Engineer: The target is the tail terminator, possibly just one domain of it: MITYPAWWRGGSPDAERTVKDLFTFAENTAAAGLSGVDVRSWLPTPKAAGEWLDQGNGYLRVYRVGGQINRDRRPWVDQTRIQIAAWCANRDDSWDLIEYVREMLWAFEDGGTVHRSETTRSGLNTTFIKVQGELLGPQLIPEQILDDKLVPVTFEIHTDRPKSLPDYRELLELDR

The starting nanobody is: EVQLVESGGGLVQAGGSLRLSCVASGIDLEYHSMAWYRQPPGNERDWVATITRVGTVYADSVKGRFTVSRDNAKNTLYLQMNSLEPEDTATYYCWDEDDRIWGQGTLVTVSS

Backbone model:
Amino acid sequence: MITYPAWWRGGSPDAERTVKDLFTFAENTAAAGLSGVDVRSWLPTPKAAGEWLDQGNGYLRVYRVGGQINRDRRPWVDQTRIQIAAWCANRDDSWDLIEYVREMLWAFEDGGTVHRSETTRSGLNTTFIKVQGELLGPQLIPEQILDDKLVPVTFEIHTDRPKSLPDYRELLELDR
Amino acid sequence: EVQLVESGGGLVQAGGSLRLSCVASGIDLEYHSMAWYRQPPGNERDWVATITRVGTVYADSVKGRFTVSRDNAKNTLYLQMNSLEPEDTATYYCWDEDDRIWGQGTLVTVSS
């Protein structure tokens, strides 16, 4: 089991988990009316996927594919790259689902609050995000065995380092 | 710390019923996709059923006989197994699809 010093309160928010909460946690408006969609970071086994899709349901895979902290600003901005992929039984349903995702994410162009299903390490029940850009629009990934039924999009999503975090420079005694 | 603990396995005669439980800690079960798998003696783990926030699916071999459910207030996942057959003999595992964590398993033996 990994343990941390008692003063550790986390760092930049987990953008991958935040996007999952946006589409699953009913306190968020985008999640409250969304049904028949299983949102996860890992695709299921072929048997489970087949049964789910045969019922007319779909998946969203939410996956962080990169990003970095922008250190030119204070507080630092975590410029995350998040892939969201829709997987439904047919091409049209997958494209409709990814369009929902795109519209809901672009609504955060000027920033907004996502309710979190679990309290963060910094003690917060919300995470503020700003959607900065659509880095790669909906497309087929050439090496996907699921053909035109898995439709990813990649967004740049910014989070701010929480202002309530302790001064870790002071805790490490770096100015002594 | 995330933990999954199964219980409720045992010996049962063919045609009988059992209810398995999986108690979760360290997660809010309501917002995770959860599954039951089983491993027959000498065989690989095989998918049994999945429950998500918005629905359930079952393997063909258990449809109509098994029901997966959860009690969010108790943070517990259930598998109700009816009309048990000797082929259902296996160690049953709960699985958290989101965190990729297995429980320790509970043995079910169905005698003829």
């Amino acid at each position: 089991m990994i343990t941390y010093p008692a003063w550790w309160r986390g760092g930049s928010p987990d953008a991958e988990r935040t996007v999952k909460d946006l589409f699953t946690f009913a306190e968020n408006t985008a999640a409250a009316g969304l049904s028949g969609v299983d949102v996860r970071s890992w695709l299921p086994t072929p048997k489970a996927a087949g049964e789910w899709l045969d019922q007319g349901n779909g998946y969203l895979r939410v996956y962080r594919v990169g990003g970095q902290i922008n250190r030119d600003r204070r507080p630092w901005v975590d410029q995350t790259r998040i892939q969201i992929a829709a997987w439904c039984a047919n091409r049209d349903d997958s494209w409709d689902l990814i369009e929902y995702v795109r519209e809901m994410l672009w609504a955060f162009e000027d920033g907004g609050t996502v309710h979190r299903s679990e309290t963060t390490r910094s003690g917060l029940n919300t995470t503020f995000i700003k959607v900065q850009g659509e880095l790669l629009g909906p497309q087929l990934i050439p090496e996907q065995i699921l053909d035109d039924k898995l439709v990813p999009v990649t967004f740049e999503i910014h989070t701010d380092r929480p202002k309530s975090l302790p001064d870790y420079r002071e805790l490490l005694e770096l100015d002594r | 710390e995330v933990q999954l603990v199964e219980s409720g396995g045992g010996l049962v005669q063919a045609g009988g019923s059992l209810r398995l439980s999986c108690v979760a800690s360290g997660i809010d079960l309501e917002y995770h996709s959860m599954a039951w798998y089983r491993q027959p003696p000498g065989n690989e783990r095989d998918w049994v059923a999945t429950i998500t926030r918005v629905g359930t699916v079952y393997a063909d071999s258990v449809k109509g006989r098994f029901t997966v459910s959860r009690d969010n207030a108790k943070n517990t996942l259930y598998l109700q197994m009816n009309s048990l057959e000797p082929e259902d003999t296996a160690t049953y595992y709960c699985w958290d699809e989101d965190d990729r964590i297995w429980g320790q398993g509970t043995l079910v033996t169905v005698s003829s």

What does the site look like?

Analyst: On the target, it spans helical residues from Arg17 to Thr24 and Lys47 to Gln55, a strand from Val37 to Arg40, and loops carrying Phe25, Trp42, Ser117 and Glu118. The starting nanobody has no reliable placement there. Every structure and outcome here is a prediction, with no measurement behind it. Numbering is sequential along each chain, not an antibody scheme.

Engineer: Is binding gained or reduced with Arg53→Tyr in the binder's CDR2?

Analyst: Reduced, by prediction. The replacement trades a flexible positive side chain for an aromatic ring, but neither version docks convincingly, so contacts cannot explain the loss. Arg53 stays.

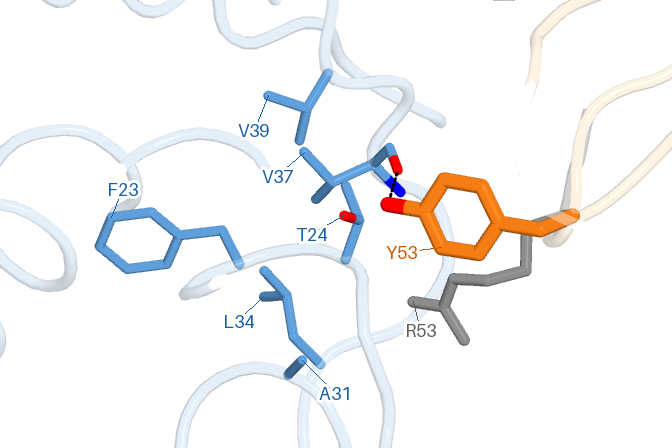
Arg53→Tyr near target Thr24, Ala31 and Val37, with the old side chain gray, the new one orange and target residues blue. Each close-up shows one of several predicted models, with close polar atoms joined by dashes; the discussion ignores those that don't recur across predictions.

Engineer: What happens to binding in the Asp28→Leu variant, in CDR1?

Analyst: It likely goes up. A credible pose appears, with Leu28 resting against target Glu118 and hydrogen-bonding to it through the backbone. Removing a negative charge beside that glutamate plausibly lets the loop approach. This variant becomes the template, the design that further replacements build on.

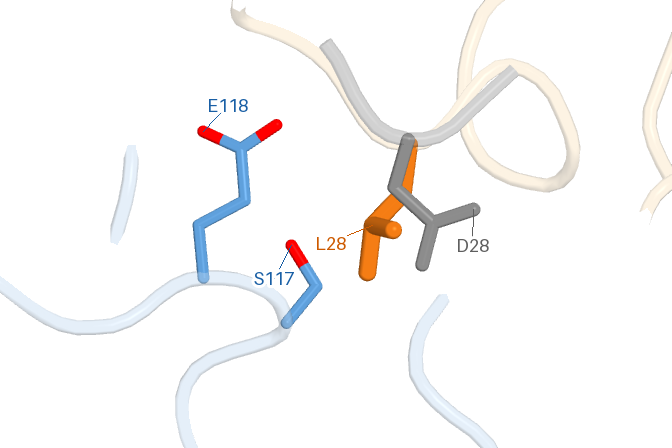
Asp28→Leu with target Ser117 and Glu118.

Engineer: Is Ser33→Lys, also in CDR1, a favourable change?

Analyst: No, it is predicted to be strongly unfavourable. Ser33 hydrogen-bonds to Asp38 on the target's strand, and with lysine the pose becomes uncertain. Although lysine complements the aspartate's charge, it may be too long for the space. Serine is kept.

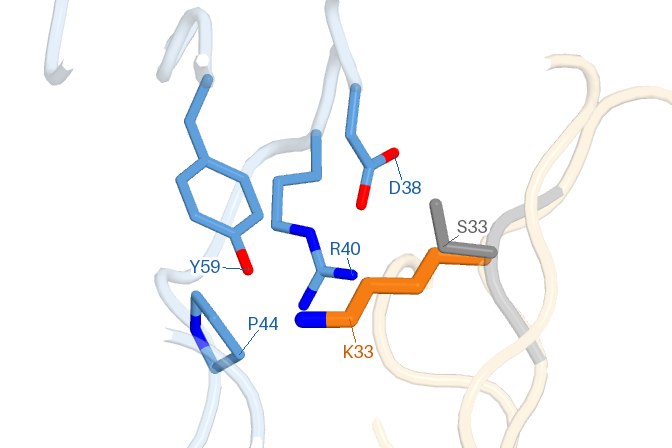
Ser33→Lys laid onto the template's pose, near target Asp38 and Arg40.

Engineer: Does Leu28→Phe in CDR1 gain or reduce binding?

Analyst: It reduces predicted binding. Phenylalanine lies against target Ser117 and Glu118, but the backbone hydrogen bond to Glu118 is gone. The rigid ring may nudge the loop out of bonding position, so leucine remains.

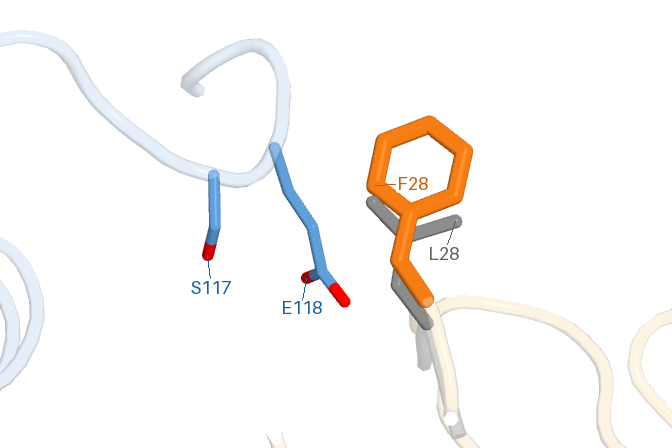
Leu28→Phe beside target Ser117 and Glu118.

Engineer: What happens with Tyr31→Glu in CDR1 together with Asp98→Asn in CDR3?

Analyst: Binding likely drops sharply. In the template, Tyr31 sits against target Thr24, Phe25 and Ser117, and its backbone hydrogen-bonds to target Lys20, with which Asp98 forms a salt bridge. The variant has no dependable placement. Losing either the aromatic surface or the charge pair could be responsible, and neither replacement is kept.

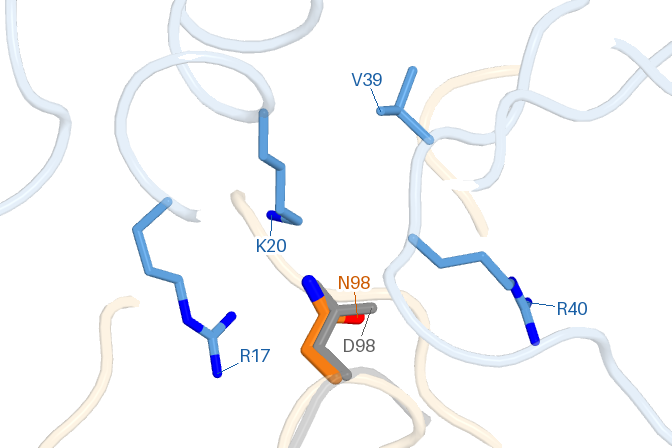
Asp98→Asn laid onto the template's pose, near target Arg17, Lys20 and Arg40.

Engineer: Is Thr52→Ser in CDR2 favourable?

Analyst: No, it is modelled as unfavourable. Thr52 nestles against target Asp38, whereas serine, a methyl group smaller, only grazes it. Binder Val54 also shifts from target Gly36 to Val37 and Asp38. The methyl probably helps seat the loop on the strand, and threonine stays.

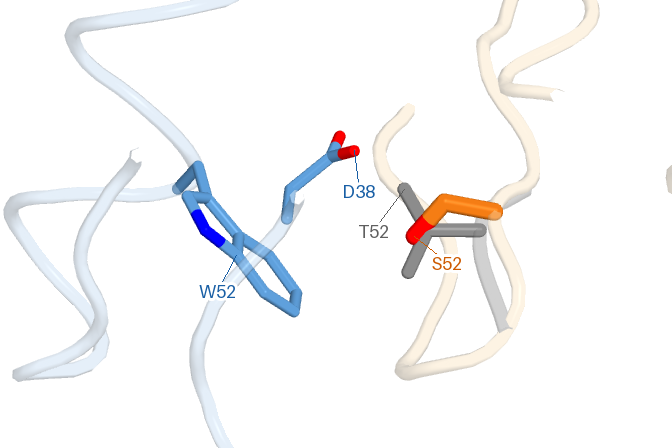
Thr52→Ser with target Asp38 and Trp52.

Engineer: Is binding gained or reduced with Asp98→Gln alone, in CDR3?

Analyst: Reduced, in the prediction. A neutral amide cannot keep the salt bridge to target Lys20, and the docking becomes unreliable. Glutamine seems to offer nothing in exchange, so the template is unchanged.

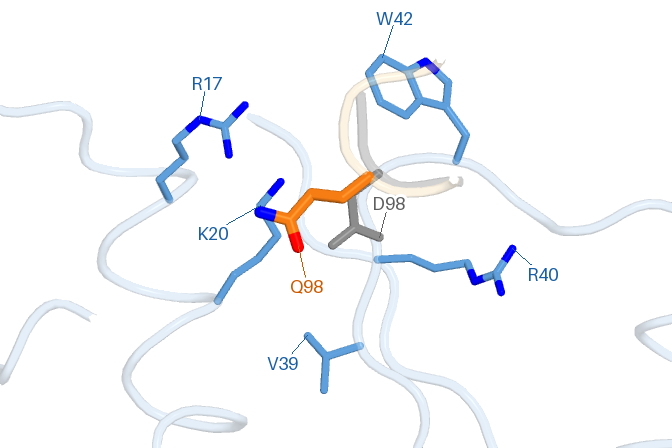
Asp98→Gln near target Lys20, Val39 and Arg40.

Engineer: What happens to binding with Tyr58→Phe in CDR2 plus Asp98→Trp in CDR3?

Analyst: It likely goes up. Position 58 only brushes target Glu51 with either ring. Trp98 gives up the salt bridge, but lies against target Lys20 and Thr24 and hydrogen-bonds to the backbone of target Val39. An indole suits such a spot, offering a broad face and an NH donor. Meanwhile, binder His32 gains a hydrogen bond to target Glu118, and binder Tyr31 loses its bond to Lys20. The contacts point toward tryptophan, but neither replacement is tested alone. Both enter the template.

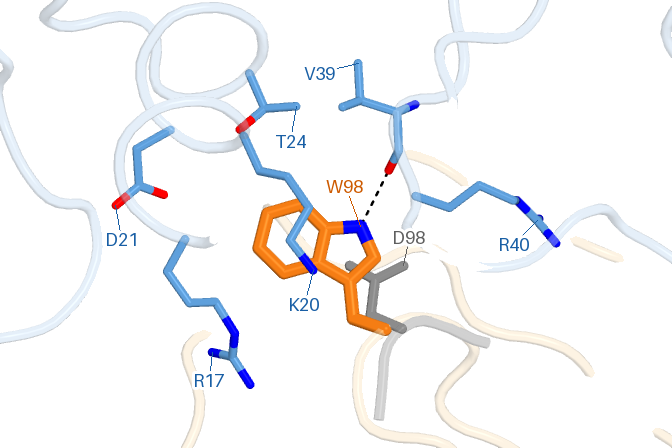
Asp98→Trp among target Lys20, Thr24, Val39 and Arg40.

Engineer: Is His32→Val in CDR1 with Gly55→Asp in CDR2 a favourable pair?

Analyst: No, the prediction is much worse. His32 bonds to target Glu118 and Gly55 skims target Trp52, while the variant finds no convincing placement. Valine's side chain cannot hydrogen-bond, and aspartate adds bulk and charge where glycine may allow a tight turn. Either could matter, and both are dropped.

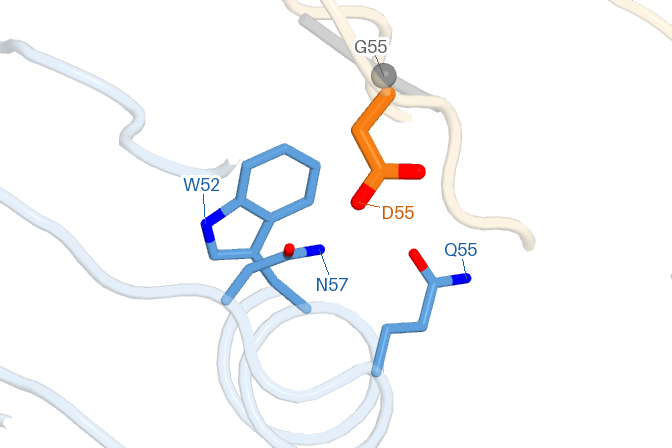
Gly55→Asp laid onto the template's pose, near target Trp52 and Gln55.

Engineer: Is binding gained or reduced if Leu28→Asp restores the original CDR1 residue?

Analyst: Greatly reduced, as modelled. Leu28's backbone bond to target Glu118 goes, along with any trustworthy pose. That supports the idea of repulsion between the acids, even with the revised CDR2 and CDR3. Leucine stays.

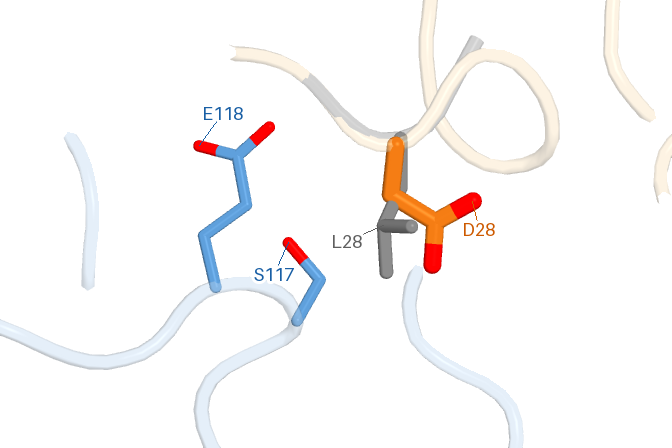
Leu28→Asp laid onto the template's pose, beside target Ser117 and Glu118.

Engineer: What happens in the variant with Gly26→Ala in CDR1 and Trp98→Thr in CDR3?

Analyst: Binding likely falls steeply. Gly26 has only a glancing contact with target Glu118, whereas Trp98 covers target Lys20 and Thr24 and bonds to the Val39 backbone. The variant's placement is unresolved. Threonine is probably too short to do the indole's job, though alanine could also strain CDR1. Neither is carried forward.

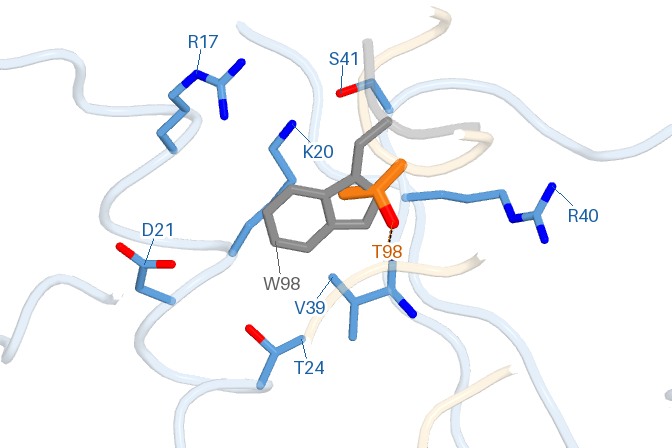
Trp98→Thr near target Lys20, Thr24 and Val39.

Engineer: Is Ser33→Leu in CDR1 favourable?

Analyst: No, it is expected to be very unfavourable. Leucine cannot make serine's hydrogen bond to target Asp38, and the pose is again uncertain. With both lysine and leucine faring badly, this position seems to need something small and polar. Ser33 remains.

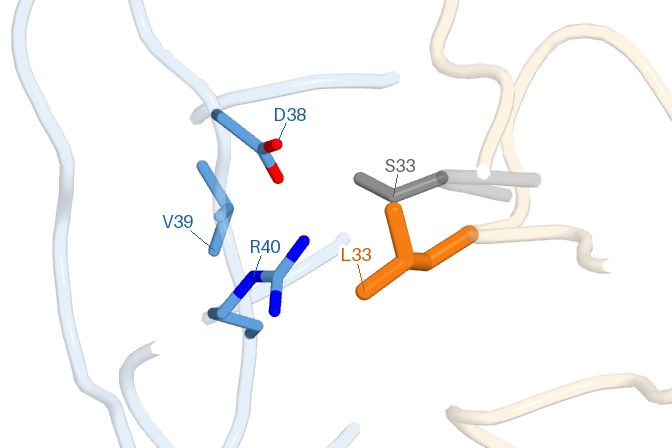
Ser33→Leu beside target Asp38, Val39 and Arg40.

Engineer: Does Asp99→Trp in CDR3 gain or reduce binding?

Analyst: It reduces predicted binding by a wide margin. Asp99 forms a salt bridge with target Arg17, and with tryptophan no clear pose emerges. Unlike position 98, this one may offer an indole nothing to make up for the lost charge pair. Aspartate is kept.

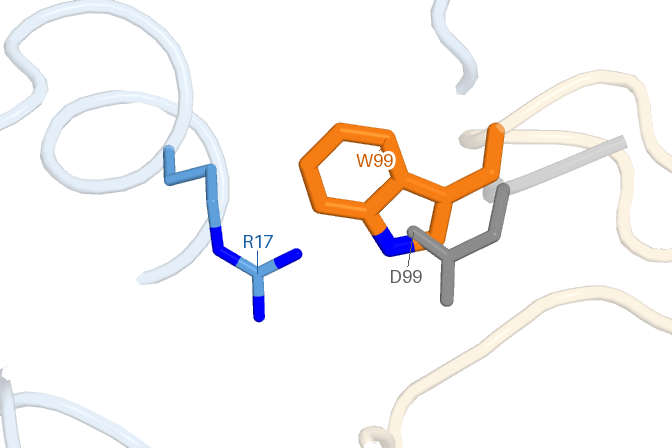
Asp99→Trp with target Arg17.

Engineer: What happens to binding in the Val57→Ala variant, in CDR2?

Analyst: It likely goes up. Alanine keeps valine's contacts with target Glu51 and Trp52, and the gains appear nearby. Binder Arg53 hydrogen-bonds to the backbone of target Ala31, binder Val54 meets target Ser35, and the backbone of binder Thr56 bonds to target Gln55. The smaller side chain may let the whole loop settle closer. This becomes the template.

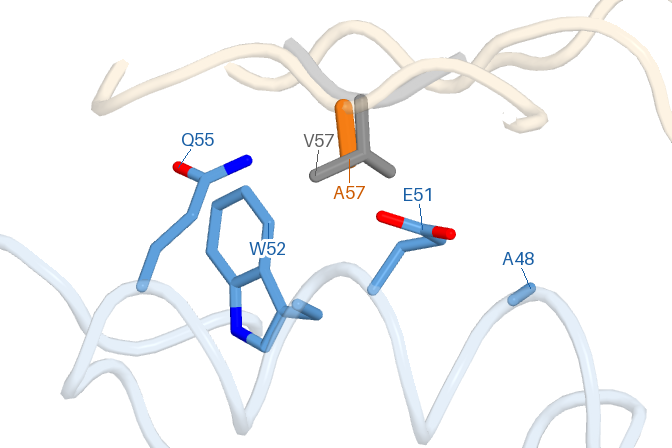
Val57→Ala against target Ala48, Glu51, Trp52 and Gln55.

Engineer: Is His32→Tyr in CDR1 a favourable change?

Analyst: No, it is computed to be far worse. In this template, His32 makes only faint contact with target Arg17 and Glu118, while tyrosine hydrogen-bonds to Arg17. The contacts do not explain the drop, and a new hydrogen bond evidently guarantees no improvement. Histidine stays.

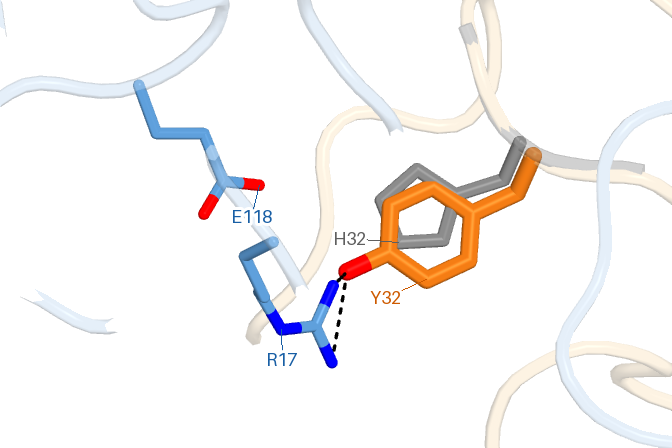
His32→Tyr with target Arg17 and Glu118.

Engineer: Which design comes out best overall?

Analyst: The one carrying Asp28→Leu, Val57→Ala, Tyr58→Phe and Asp98→Trp. It is predicted to bind far better than the start, though its modelled interface is only moderately certain.

Its sequence is: EVQLVESGGGLVQAGGSLRLSCVASGILLEYHSMAWYRQPPGNERDWVATITRVGTAFADSVKGRFTVSRDNAKNTLYLQMNSLEPEDTATYYCWDEWDRIWGQGTLVTVSS

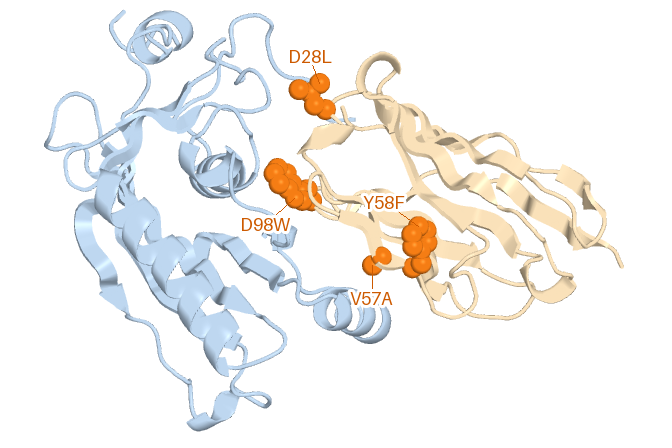
The whole final complex, with the target pale blue, the binder pale orange and side chains that differ from the start as orange spheres.

Engineer: So what does this target want from a binder?

Analyst: In CDR1, the predictions favour leucine at 28 beside target Glu118, and a small hydrogen-bonding serine at 33 for target Asp38. Tyr31 supplies an aromatic face for target Phe25 and Ser117.

In CDR2, they favour threonine at 52 against target Asp38, and a compact alanine at 57 against target Glu51 and Trp52. Arg53 bonds to the backbone of target Thr24 and Ala31, while Val54 and Thr56 extend the contact to target Trp52 and Gln55.

In CDR3, they favour an acid at 99 for target Arg17. They also favour tryptophan at 98, spanning target Lys20, Thr24 and Arg40 and bonding to the Val39 backbone, although it only arrives together with Phe58.

Other modelled contacts are untested by replacement. Binder Glu97 pairs with target Arg40, and binder Arg100 leans on target Trp42. From the framework, Asp46 and Lys63 form salt bridges with target Lys47 and Glu51 respectively, and Trp47 rests on the same helix. Binder Asp60 sits near the like-charged Glu51, a possible liability.

The predictions argue against an acid or a bulky ring at binder position 28, tyrosine at 32 or 53, long side chains at 33, trimming Thr52, and giving up the charge at 98 or 99 without gaining close contact in return.